Interviewer: What is the target?

Designer: A DUF4878 domain-containing protein from Pseudomonadota, possibly just one domain of it. The binder is a 121-residue nanobody.

Interviewer: The target sequence is: MLLTVLAGCQKQEAPDALYERYYQKSASGIATLEEEAHFYSARKRADVEQKIPAMMKMMGKTRDDVARVYLDMSQTLARCKKIELAGQSVSGNVAELTYRQTDVCGSTSTSPESQKVRLVNEGGWKIDHVEISL

The starting nanobody is: EVQLVESGGGTVQPGGSLRLSCEVSGTGIIIFIMGWDRQAPGKQRELVATIINRDRTYYADSVKGRFAISRDKDKNTVYLEMNNLKPEDTAVYYCDVVYLDRRSDDFYPSWGQGTQVTVSS

Where do they meet?

Designer: On target helices bearing methionines and lysines, and on nearby strands. Every structure and binding effect here is computed, not measured. Numbering runs sequentially along each chain, without an antibody scheme. Each mutant is compared with the parent, the best design so far.

Interviewer: In CDR3, Arg102 forms a salt bridge with target Glu113 and touches Leu134, while Pro109 rests on target Met58. How do R102K and P109A change affinity?

Designer: They probably lower it. The mutant has no reliable pose, so its contacts are unknown. Alanine may loosen a loop that proline stiffens, but the two mutations can't be separated.

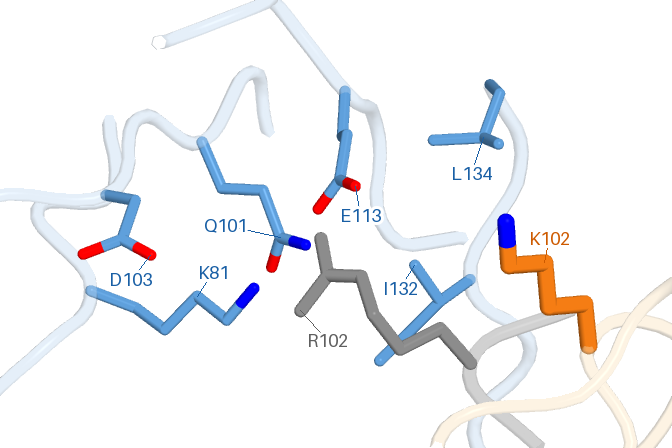
R102K near target Glu113 and Leu134, with the old side chain gray, the new one orange and target residues blue. The close-ups each come from a single predicted structure, whose polar contacts are dashed; the text follows the consensus of the predictions, so the two can differ.

Interviewer: Tell me whether R102K affects binding when paired with F32L. Phe32, in CDR1, lies against target Met73, Thr76 and Leu77.

Designer: It seems to: predicted binding weakens, again without a trustworthy pose. Leucine may cover that patch less well, though the lysine could also be responsible.

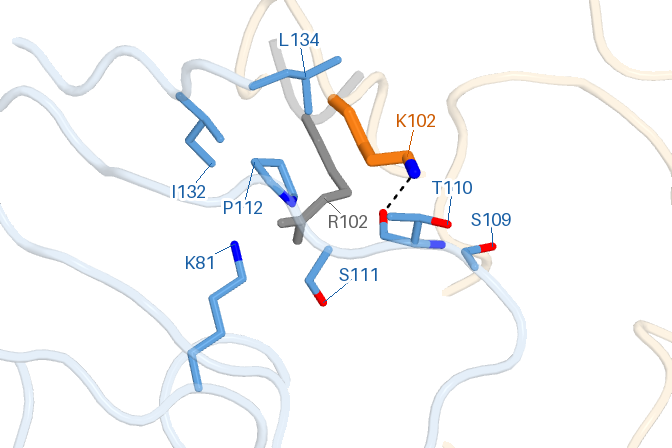
R102K with target Lys81, Ile132 and Leu134.

Interviewer: Should I expect a boost from F32I, at that same patch, with R103E? Arg103, in CDR3, only grazes target Glu131, Ile132 and Leu134.

Designer: No, expect a decline. The pose is uncertain, but a glutamate near target Glu131 could be repelled.

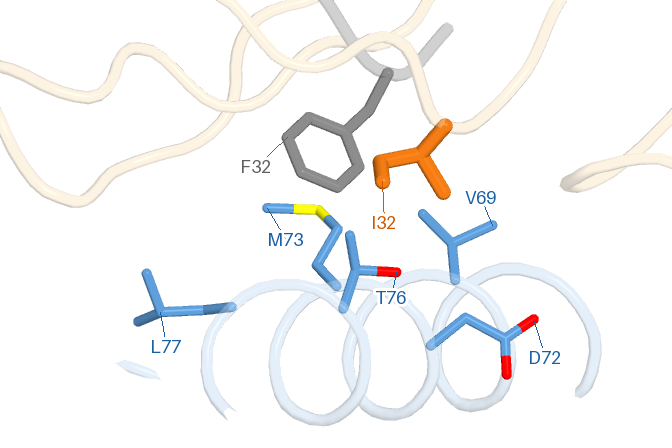
F32I beside target Met73, Thr76 and Leu77.

Interviewer: Is F32I with D106W likely to be stickier? Asp106, in CDR3, bridges to target Lys51 but sits near the like charge of Asp47.

Designer: No, likely unchanged, so the parent stays. The pose shifts. Ile32 keeps target Met73 and Thr76, while Trp106 meets target Val48, Lys51, Met55 and Tyr70. Binder Asp105 gains a salt bridge to target Lys44, but CDR2 lets go of target Val69 and Lys61. Gains and losses may cancel.

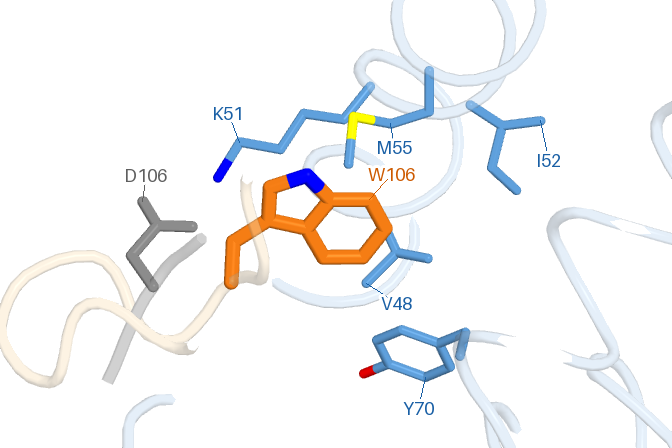
D106W among target Val48, Lys51, Met55 and Tyr70.

Interviewer: Tyr58, in CDR2, leans on target Lys61, and Phe107, in CDR3, on target Tyr70 and Met73. Suppose someone swapped in Y58S and F107Y. An upgrade?

Designer: No, more of a wash in the prediction, and the parent stays. With no dependable pose, this is weak evidence that either is tolerated.

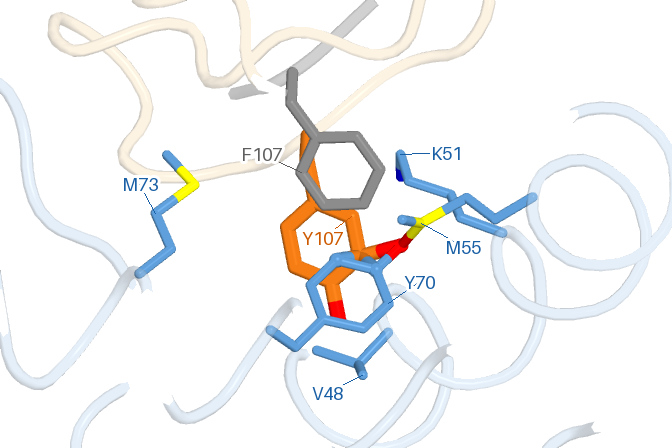
F107Y near target Lys51, Tyr70 and Met73.

Interviewer: What do R102D and F107S do to the strength of the complex? They replace the partners of target Glu113 and of Tyr70 and Met73.

Designer: They are predicted to weaken it, and no clear pose emerges. Aspartate would bring a like charge to Glu113, and serine gives up a large hydrophobic ring. Either could hurt.

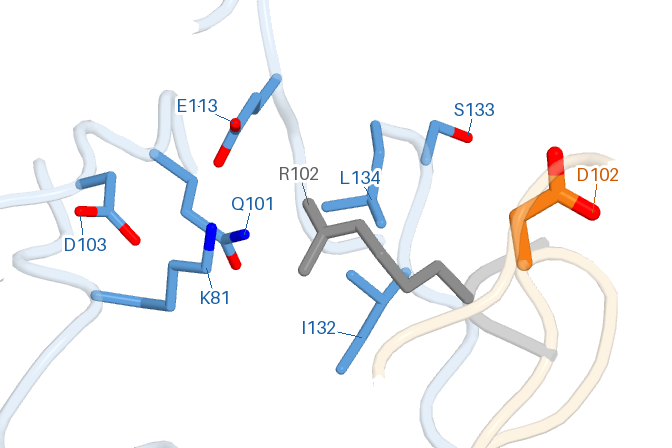
R102D near target Glu113, Ile132 and Leu134.

Interviewer: Leu100, in CDR3, touches target Leu77. How does L100Y change affinity alongside R102K, at the Glu113 bridge?

Designer: The pair probably raises it, and this mutant becomes the parent. Tyr100 keeps Leu77 and hydrogen-bonds to target Lys81, while Lys102 preserves arginine's contacts. Binder Thr50 and Phe107 gain hydrogen bonds to target Met58 and Lys51, and Pro109 reaches target Ala54, although contacts with target Val69 and Thr76 go. Tyrosine plausibly suits a hydrophobic spot with a polar rim. R102K was also in two weaker mutants, so its effect may depend on its company.

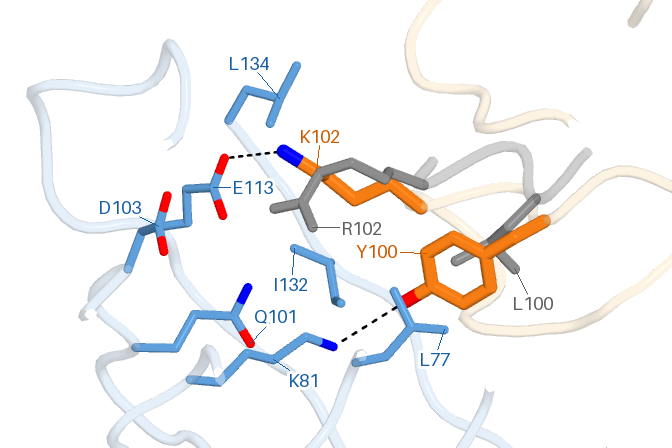
L100Y and R102K with target Leu77, Lys81 and Glu113.

Interviewer: Tell me whether I30R and S104R affect binding. Ile30, in CDR1, brushes target Leu77, and Ser104, in CDR3, brushes target Val130.

Designer: They seem to: predicted binding improves, and both carry forward. Arg30 only skims target Thr76 and Leu77, and Arg104 skims Val130. Those contacts don't explain the gain.

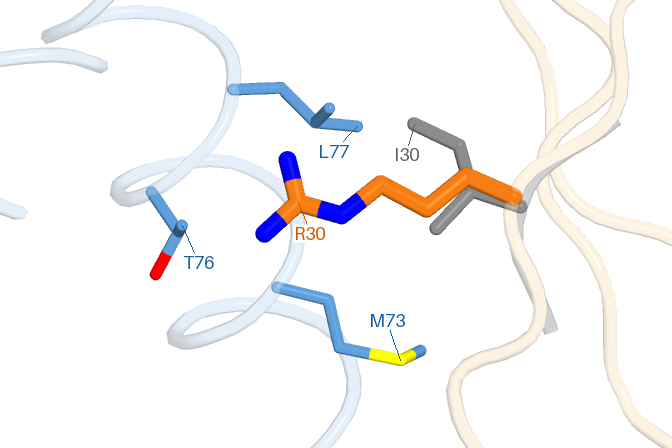
I30R near target Met73, Thr76 and Leu77.

Interviewer: Arg103 now makes a backbone-to-backbone hydrogen bond with target Ile132, and Asp106 still pairs with target Lys51. Should I expect R103L and D106V to boost binding?

Designer: No, expect a steep decline, with no credible pose. Valine cannot make the salt bridge. Leucine could keep a backbone bond in principle, but losing both charges might unsettle the loop.

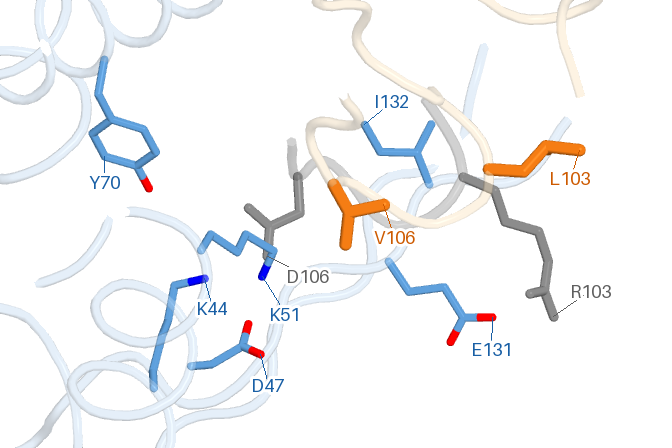
R103L and D106V with target Asp47, Lys51, Glu131 and Ile132.

Interviewer: Thr50, in CDR2, hydrogen-bonds to the backbone of target Met58, and Pro109 touches target Ala54. Are T50V and P109I likely to make the binder stickier?

Designer: Yes, likely stickier, giving a new parent. Val50 loses that bond and hardly reaches target Met59, while Ile109 covers Ala54 and Met55. Binder Phe32 regains target Thr76, Val98 meets target Met73, and Ile33 moves from target Met59 to Met58, though Tyr108 leaves target Lys51. Better hydrophobic packing may outweigh the lost bond.

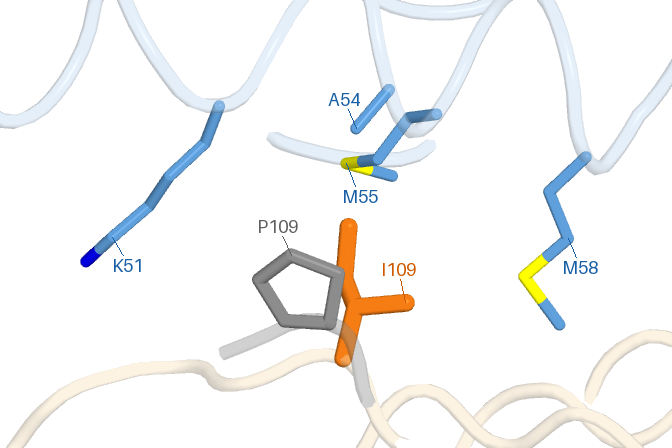
P109I beside target Ala54, Met55 and Met58.

Interviewer: Suppose someone swapped in Y58D and D101E. Tyr58 rests on target Lys61, and Asp101, in CDR3, has no lasting target contact. Would that be an upgrade?

Designer: Yes, a predicted upgrade, and both join the parent. Asp58 forms a salt bridge with Lys61, while Glu101 still has no stable partner. The charge pair is the likelier explanation, though it isn't tested alone.

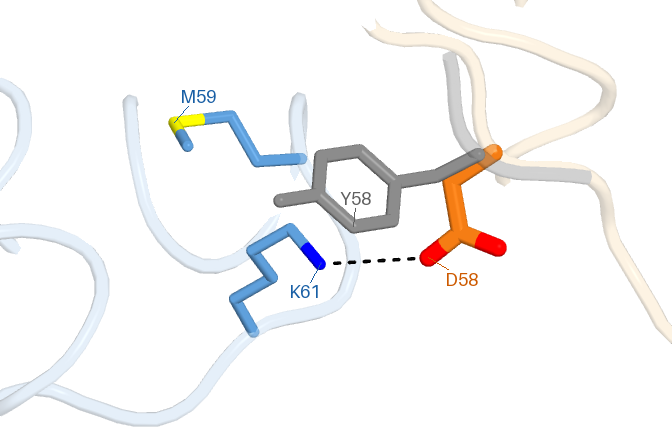
Y58D near target Met59 and Lys61.

Interviewer: What do D96H and R103Y do to the complex? Asp96, in CDR3, touches target Met58, and Arg103 has its backbone bond to target Ile132.

Designer: They probably weaken it. Yet His96 adds a hydrogen bond to Met58's backbone, and Tyr103 keeps the Ile132 bond. Binder Ile33 and Val98 lose target Met73 as packing shifts toward the Met58 and Met59 patch. That trade may cost more than the new bond earns.

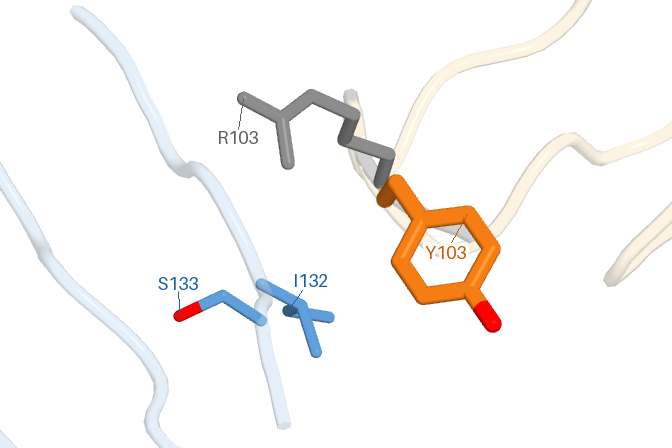
R103Y beside target Ile132 and Ser133.

Interviewer: How do D106T and F107H change affinity? Asp106 bridges to target Lys51. Phe107 bonds to that lysine through its backbone and nestles against target Tyr70, Met73, Ser74 and Leu77.

Designer: They probably lower it greatly, and the pose becomes unreliable. Threonine drops the charge, and the smaller, polar histidine may fit that largely hydrophobic pocket poorly.

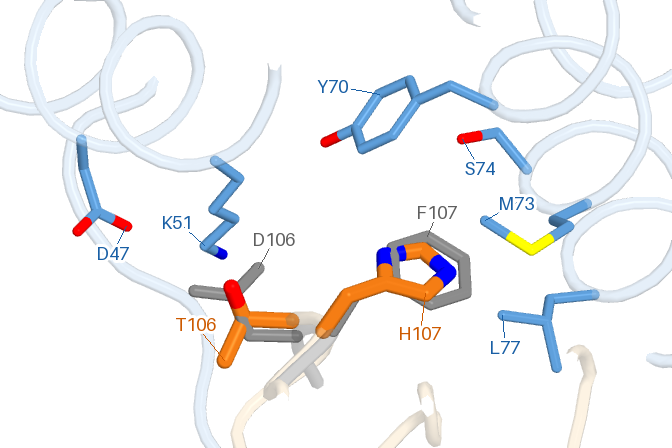
D106T and F107H laid onto the parent's pose, with target Lys51, Tyr70, Met73 and Leu77.

Interviewer: Tell me whether Y100D and D105Y affect binding. Tyr100 contacts target Leu77 and Lys81. Asp105, in CDR3, now bridges to Lys81 and touches target Val130 and Ile132.

Designer: They seem to: predicted binding weakens sharply. Asp100 keeps only Leu77, and Tyr105 lies on Leu77, Val130 and Ile132. Neither engages Lys81, a likely cause, and binder Phe32, Ile33 and Lys102 each lose some packing. Trading the acid and ring between positions doesn't preserve their roles.

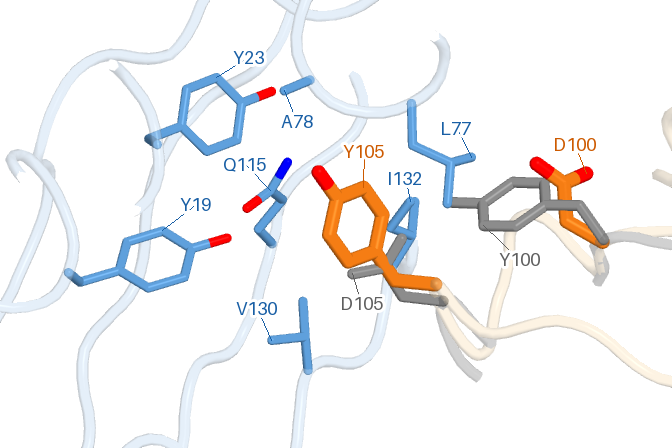
Y100D and D105Y with target Leu77, Val130 and Ile132.

Interviewer: Should I expect a boost from K102W and D106Y? Lys102 bridges to target Glu113 and touches Ile132, while Asp106 bridges to target Lys51.

Designer: No, expect a large decline. Trp102 rests on target Lys81 instead. Tyr106 hydrogen-bonds to target Asp47 and Lys51, but binder Phe107 loses its backbone bond. The new contacts apparently can't make up for the lost salt bridges.

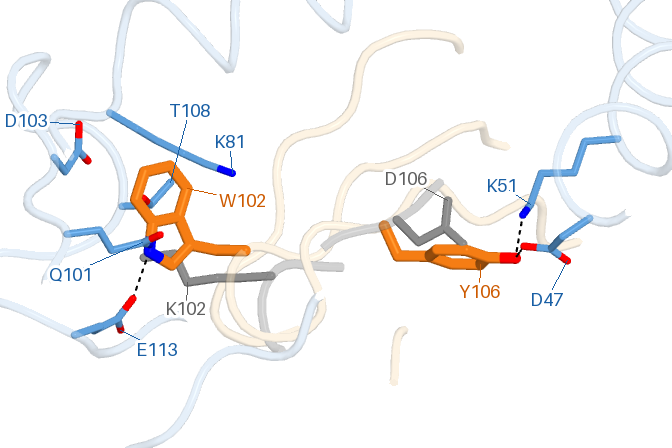
K102W and D106Y with target Asp47, Lys51, Lys81 and Glu113.

Interviewer: Which design comes out best?

Designer: The parent carrying I30R, T50V, Y58D, L100Y, D101E, R102K, S104R and P109I. It is predicted to bind far better than the start, with a confidently modelled interface.

Its sequence is: EVQLVESGGGTVQPGGSLRLSCEVSGTGIRIFIMGWDRQAPGKQRELVAVIINRDRTDYADSVKGRFAISRDKDKNTVYLEMNNLKPEDTAVYYCDVVYYEKRRDDFYISWGQGTQVTVSS

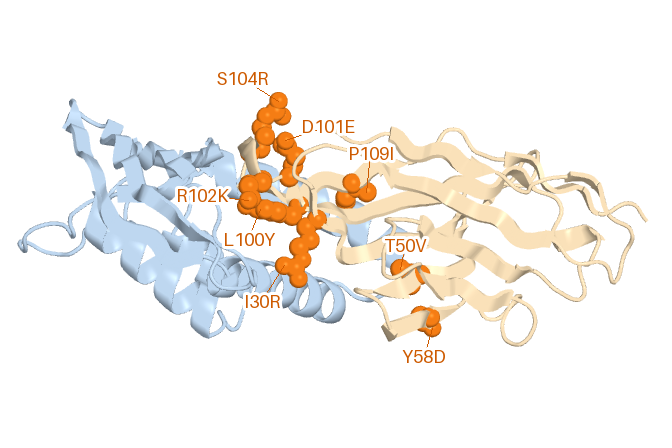
The final complex, with the target pale blue, the binder pale orange and side chains that differ from the start as orange spheres.

Interviewer: What does this target want from a binder?

Designer: The predictions favor a hydrophobic center ringed by matched charges. Binder Phe32, Ile33, Val98 and Phe107 cover target Met58, Tyr70, Met73 and Leu77, with Ile109 on target Ala54. Binder Tyr100 spans target Leu77 and Lys81. Around them, acids at binder positions 58, 105 and 106 meet target Lys61, Lys81 and Lys51, a positive charge at 102 meets target Glu113, and the backbone at 103 bonds to target Ile132.

The predictions argue against small or polar replacements for Phe107, an acid or bulky ring at 102, and giving up the Lys81 contacts or Met73 packing. Replacing Asp106 breaks even only with tryptophan, in a shifted pose. Since all mutations come in pairs, each single-position preference remains an inference.